The target was a DUF2007 domain-containing protein from Bacteroidota.

Target sequence: METRDKTIVLHVYSEMSEAKMIQDRLAENGIVSFLNDENVLGLDPVGGVELRLFEKDMEAAEKIIREGTKG

Starting minibinder: SNYDYSKEDFIEALEIAISILEDLEEKGMPLDEAKERMGASRNELPSEAGYMYFSGILGAETVEEAKKELEKARKALELLQ

Every structure and binding effect described here, however plausible, was predicted rather than measured.

Round 1 made F10Q and K75R in the starting binder, the first baseline. Phe10 had rested against the target's Thr7, Phe34 and Phe54, while Lys75 grazed its Ala27. The variant scored far below the baseline and could not be placed reliably, probably because polar glutamine suited that aromatic patch poorly.

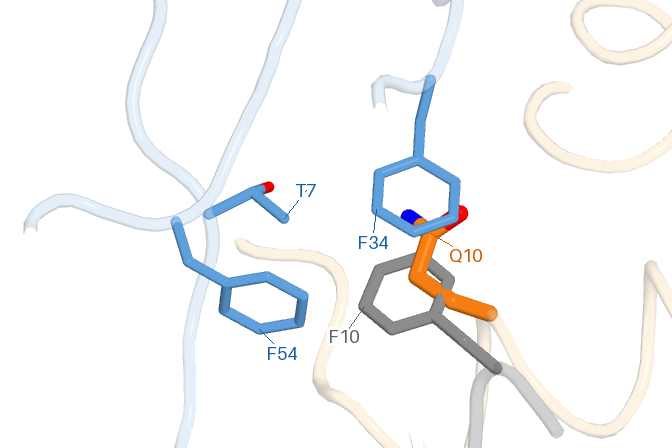
F10Q beside target Thr7, Phe34 and Phe54, with the old side chain gray, the new one orange and target residues blue. Here and below, any dashes link polar atoms that lie close in one sampled model; the text counts only contacts that most of the models share.

Round 2 tried E69R and K72W in helix 4, where Glu69 and Lys72 had formed salt bridges with target Lys20 and Asp24, respectively. The pair was computed to be unfavorable. Both new residues reached target Gln23, but the bridges were gone and Arg69 sat near the positive Lys20, suggesting a loss of charge complementarity.

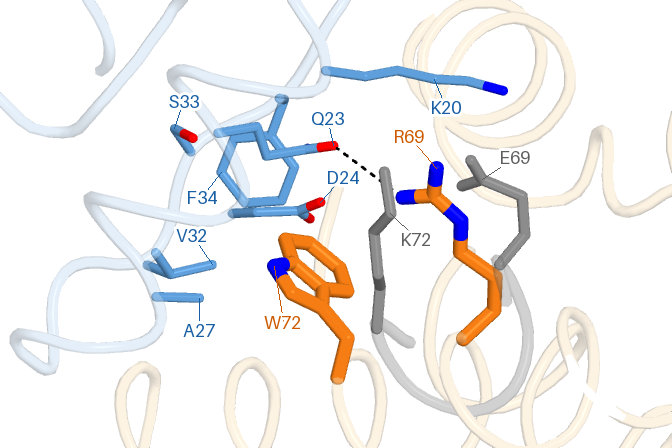
K72W and E69R with target Lys20, Gln23 and Asp24.

Round 3 combined F10L, at the aromatic patch, with S55N. Ser55 had hydrogen-bonded backbone to backbone with target Leu35 and also bonded to the backbone of Asp37. The result was expected to be a weaker binder. Leu10 still touched both target phenylalanines, whereas Asn55 traded serine's bonds for one to target Asn36, and binder Tyr53 lost its own backbone bond to Leu35. Disrupted pairing with that strand seemed the likelier cause.

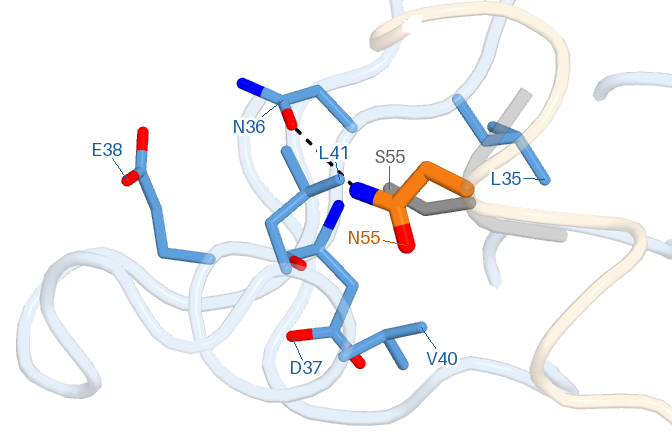
S55N near target Leu35, Asn36 and Asp37.

In round 4, G59Q replaced a glycine that brushed target Val40, and E69Y replaced the partner of target Lys20. The mutations were predicted to be damaging, and no dependable binding mode emerged. Either the missing negative charge or crowding at position 59 could have been responsible.

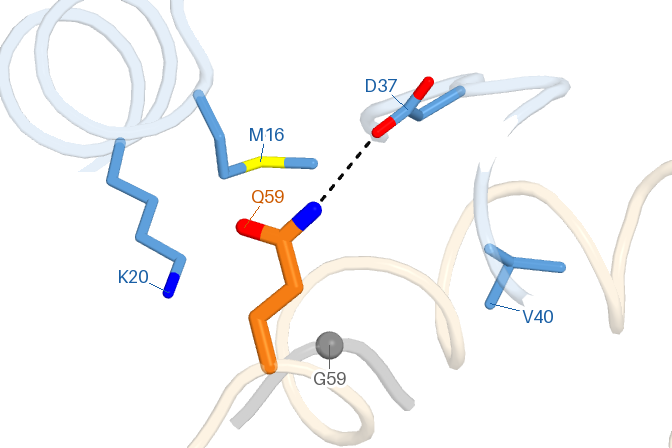
G59Q among target Met16, Lys20, Asp37 and Val40.

Round 5 introduced N2F, L58R and L79G. Asn2 had lightly touched target Ile8, Val9 and Arg52, and Leu58 had skimmed Val40 and Leu41; Leu79 had packed against the target's Gly30 and Val32. The set was computed to be highly unfavorable, leaving the complex uncertain. Glycine may have both removed packing and loosened helix 4, though its effect was not isolated.

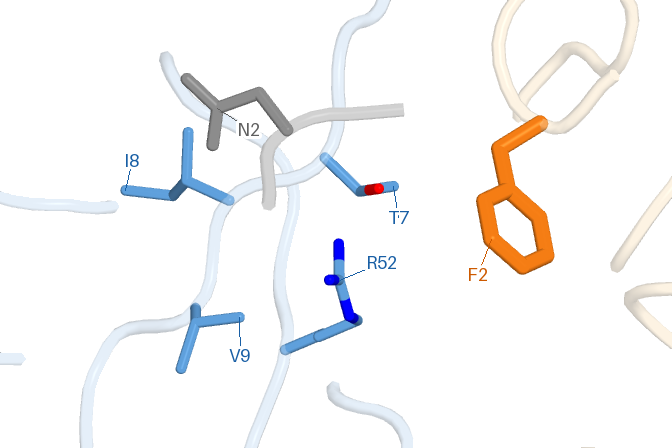
N2F, overlaid on the baseline pose, by target Ile8, Val9 and Arg52.

Round 6 made S55D, at the serine bonded to target Leu35 and Asp37, and K72E, at the lysine paired with target Asp24. The variant was expected to be a much weaker binder and had no reliable pose. Each mutation put an acid near a target aspartate, making repulsion a plausible reason.

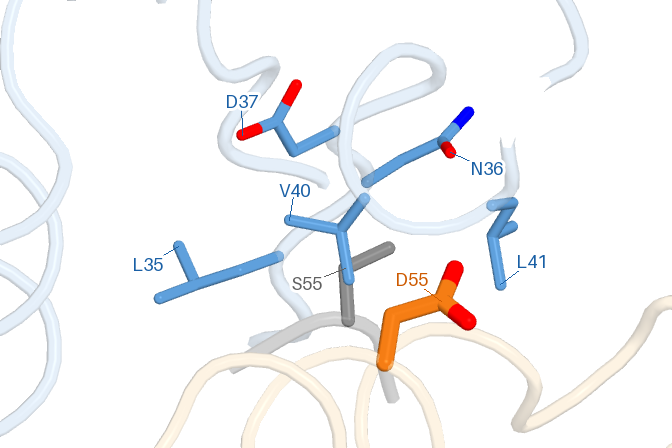
S55D, overlaid on the baseline pose, by target Leu35, Asn36 and Asp37.

Round 7 paired Y53F with L80K. Tyr53 had lain against target Phe34, Asn36 and Arg52 and hydrogen-bonded to Leu35 and Arg52; Leu80 had covered target Val32 and Phe54. This design scored far below the baseline, with no convincing placement. A charge on that hydrophobic surface was probably costly, and losing the tyrosine hydroxyl may have contributed.

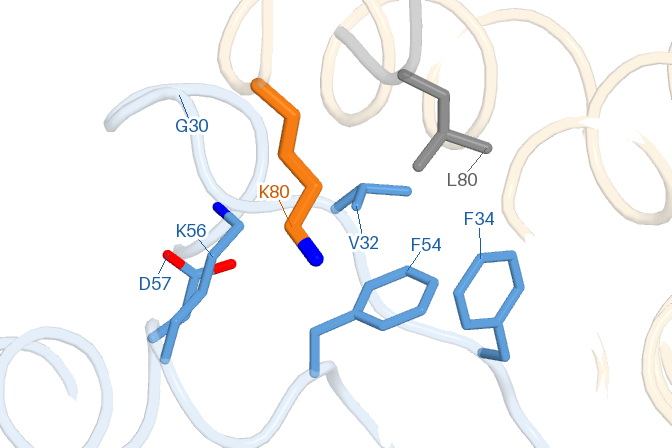
L80K, overlaid on the baseline pose, by target Val32, Phe34 and Phe54.

Round 8 changed the same tyrosine with Y53R, alongside K7H and E69S. Lys7 had leaned on target Phe54, and Glu69 had paired with target Lys20. The combination was predicted to be severely damaging. Its contacts could not be assigned with confidence, but it presumably sacrificed both aromatic packing and the salt bridge.

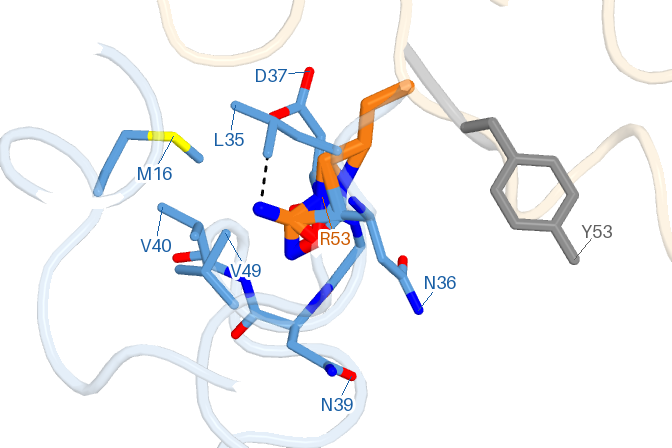
Y53R with target Leu35, Asn36 and Asp37.

Round 9 placed Y3A and D4L in the binder's N-terminal loop, where Tyr3 had rested on target Arg52 and Asp4 had grazed target Arg4. They were predicted to be tolerated, scoring about level with the baseline, and were not kept. The Ala3 backbone bonded to target Thr7 and Leu4 met target Lys6, perhaps offsetting contacts lost by binder Tyr53.

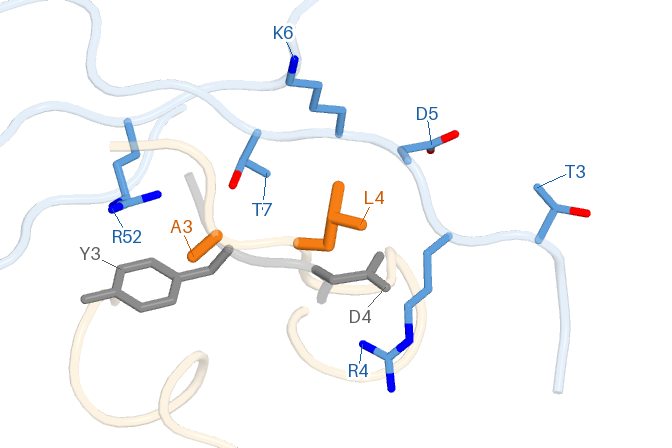
Y3A and D4L near target Arg4, Lys6, Thr7 and Arg52.

Round 10 tested N2L and L58G, at residues only marginally touching the target, around its Ile8 and Val40, respectively. The variant scored below the baseline. Leu2 made no lasting contact, Gly58 still brushed Val40, and binder Tyr53 lost hold of target Asn36 and Arg52. Glycine may have destabilized helix 3, which carried that tyrosine.

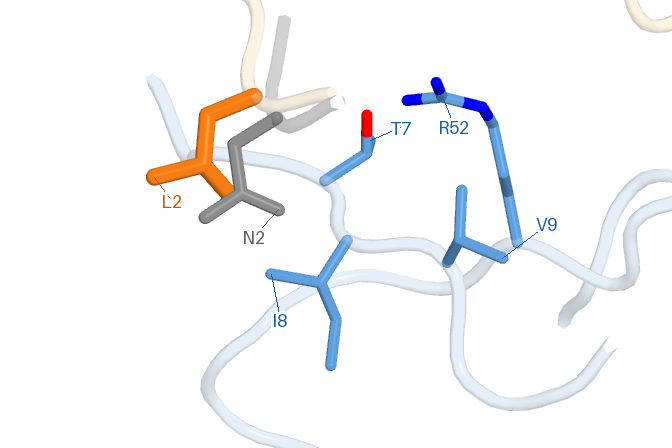
N2L beside target Thr7, Ile8, Val9 and Arg52.

Round 11 applied F10H to the phenylalanine on the aromatic patch and K75Q to the lysine skimming target Ala27. The pair was computed to be strongly unfavorable, and the binder found no settled position. Together with round 1, this suggested that position 10 needed hydrophobicity more than a ring, although both rounds also altered position 75.

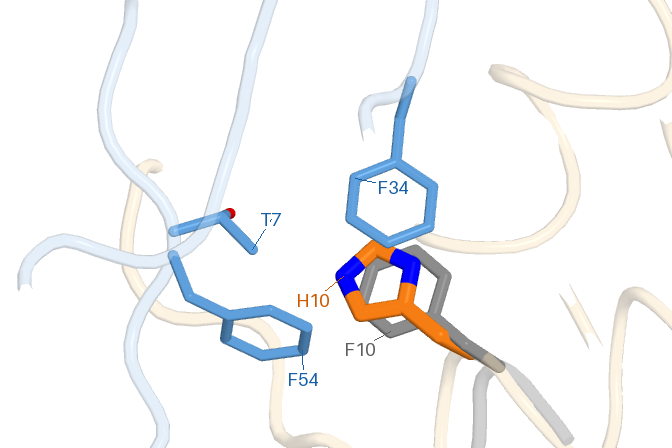
F10H with target Thr7, Phe34 and Phe54.

Round 12 made M52R, Y53E and F54L in helix 3. Met52 had contacted target Leu41 and Leu43, while the binder's Tyr53 and Phe54 both sat against target Phe34. A weaker binder was expected. Arg52 gained a salt bridge to target Glu38, but Glu53 kept only the Phe34 contact and Leu54 disengaged. The new bridge apparently could not repay the lost packing and backbone bonds.

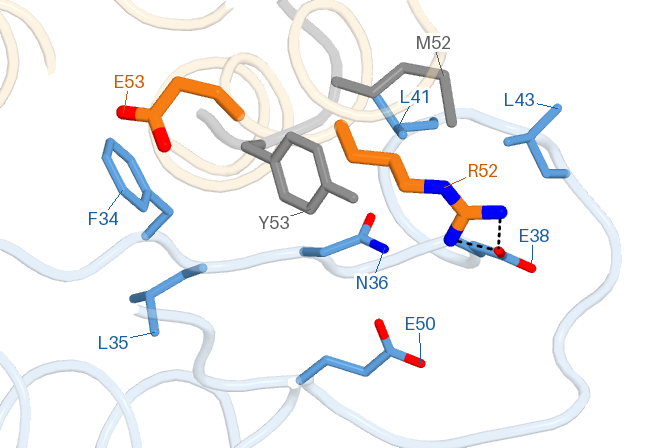
M52R and Y53E among target Phe34, Asn36, Glu38 and Leu41.

Round 13 tried K72R and K75E, at the lysines that had bridged to target Asp24 and grazed Ala27. The design scored above the baseline and replaced it. Arg72 preserved the bridge and lay against target Lys20 despite their like charges, while Glu75 packed against Ala27. Elsewhere, binder Asp4 and Asp9 engaged target Arg4, and binder Tyr5 bonded to target Asp5. Broader contact probably helped, but neither mutation was tested alone.

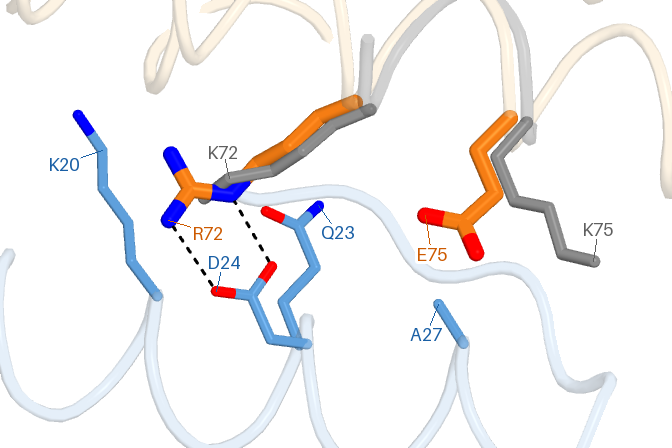
K72R and K75E with target Lys20, Asp24 and Ala27.

Round 14 added D9E and E69R to this new baseline, in which Asp9 and Glu69 had formed salt bridges with target Arg4 and Lys20. The mutations were predicted to be very damaging and gave no trustworthy complex. As in round 2, arginine facing Lys20 was a likely liability.

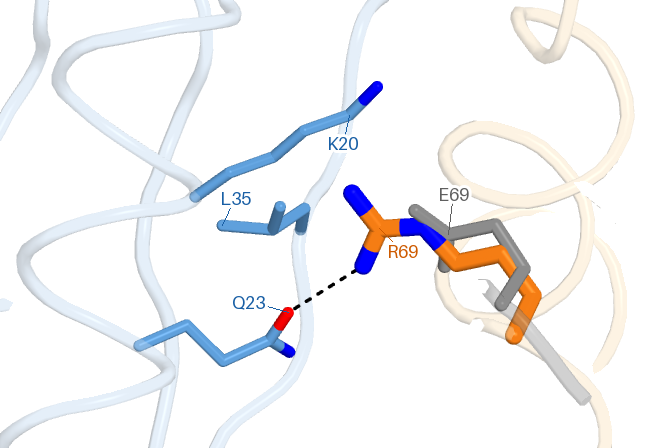
E69R near target Lys20, Gln23 and Leu35.

Round 15 combined S1V with L80M. Ser1 had scarcely reached target Thr7 and Arg52, whereas Leu80 had nestled against target Val32 and Phe54. The variant scored far below the baseline and lacked a well-defined pose. The contacts did not explain so large an effect from such mild substitutions.

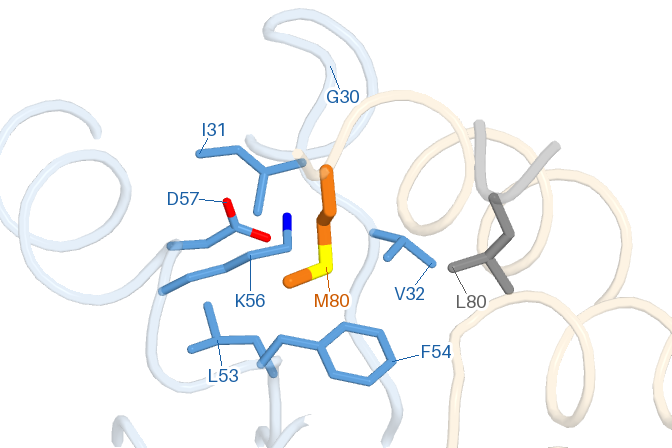
L80M, overlaid on the baseline pose, by target Val32 and Phe54.

Round 16 introduced D4N, F10L and G59A. Asp4 had contacted target Arg4 and Lys6, Phe10 had covered the aromatic patch, and Gly59 had brushed target Val40. The set was predicted to be advantageous and was carried forward. Asn4 only grazed Lys6, Leu10 held target Phe34 and Phe54, and Ala59 reached target Met16. That small hydrophobic addition may have helped. Leucine's acceptance here also pointed to S55N as the problem in round 3.

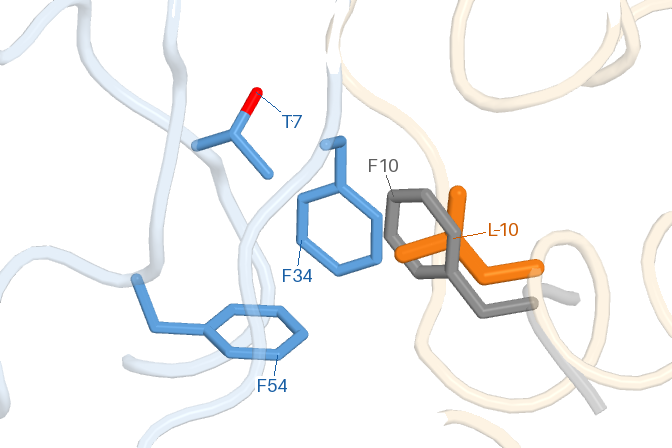
F10L against target Thr7, Phe34 and Phe54.

Round 17 made E12K, G56D and E71A. Neither glutamate had consistently touched the target, but the Gly56 backbone had hydrogen-bonded to its Lys20. The result was expected to be a far weaker binder. Positions 12 and 71 stayed out of contact, Asp56 pressed on target Leu35, and binder Ala59 lost target Met16. There may have been too little room for a side chain at position 56.

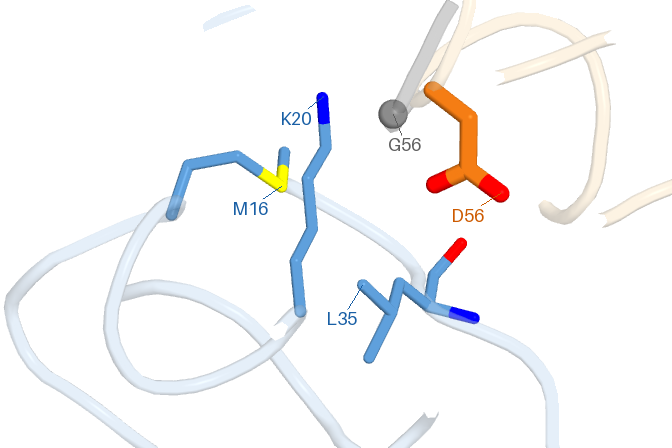
G56D among target Met16, Lys20 and Leu35.

Round 18 tested R42W and M52Q. Arg42 had made no persistent contact, and Met52 by then lay against target Phe34 and Arg52. The pair was computed to be favorable and joined the baseline. Trp42 remained off the interface, Gln52 hydrogen-bonded to target Asn36, and binder Tyr53 bonded to target Thr7 and regained its backbone bond with Leu35. This polar network plausibly explained the gain, though an indirect effect of Trp42 could not be excluded.

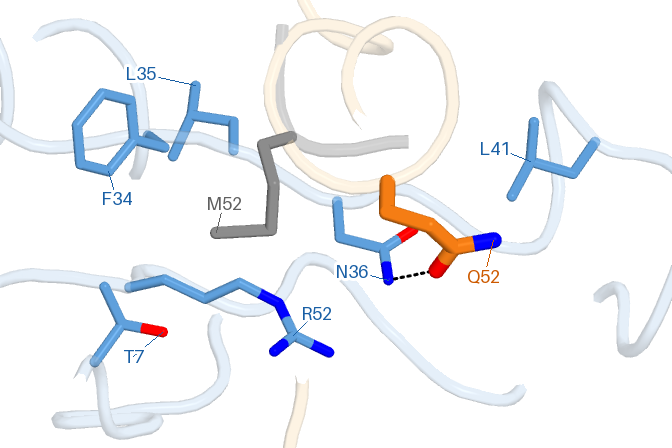
M52Q with target Thr7, Phe34, Leu35, Asn36 and Arg52.

Round 19 combined E12K, away from the interface, with S55A and G56D. Ser55 had bonded to target Leu35 and Asp37, and Gly56 to target Lys20. The variant scored far below the baseline. Asp56 formed a salt bridge with Lys20, but the binder shifted, Ala55 lost contact, and the recent bonds to target Asn36 and Thr7 disappeared. The serine and glycine seemed to permit a close fit that a charge pair could not replace.

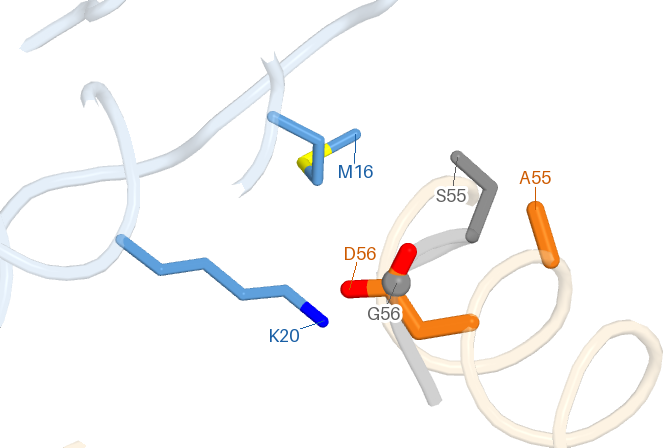
S55A and G56D by target Met16 and Lys20, with the baseline binder overlaid on the variant's pose.

The best design came from round 18 and carried D4N, F10L, R42W, M52Q, G59A, K72R and K75E. It scored far above the start, with a confidently predicted interface.

Final sequence: SNYNYSKEDLIEALEIAISILEDLEEKGMPLDEAKERMGASWNELPSEAGYQYFSGILAAETVEEAKKELERAREALELLQ

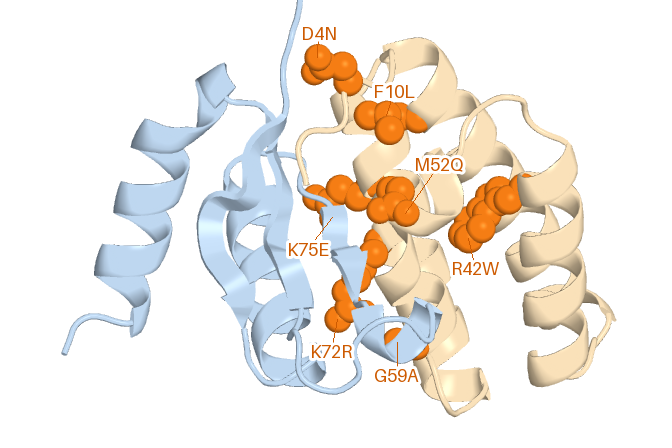
The final complex, with the target pale blue, the binder pale orange and side chains that differ from the start as orange spheres.

Overall, the predictions favored a binder whose helix 3 fitted closely along the target's Phe34 to Asp37 strand. That meant a hydrogen-bonding glutamine at 52, Tyr53 and Ser55 pairing with the target's Leu35 backbone, an aromatic residue at 54 and glycine at 56. They also favored hydrophobic cover: leucine or phenylalanine at 10 on target Phe34 and Phe54, leucines at 79 and 80 around target Val32, Leu58 on target Val40, and a small alanine at 59 on target Met16. On helix 4, the preferred charges were an acid at 69 for target Lys20 and a base at 72 for target Asp24, with Glu75 resting on target Ala27.

Because mutations always came in groups, the individual preferences remained inferences. The computed results argued against polar residues at binder position 10, reversed charges at 69 or 72, glycine in place of helical leucines, and replacing Tyr53, Ser55, Gly56 or Leu80. They did not favor a new salt bridge gained at the expense of backbone pairing.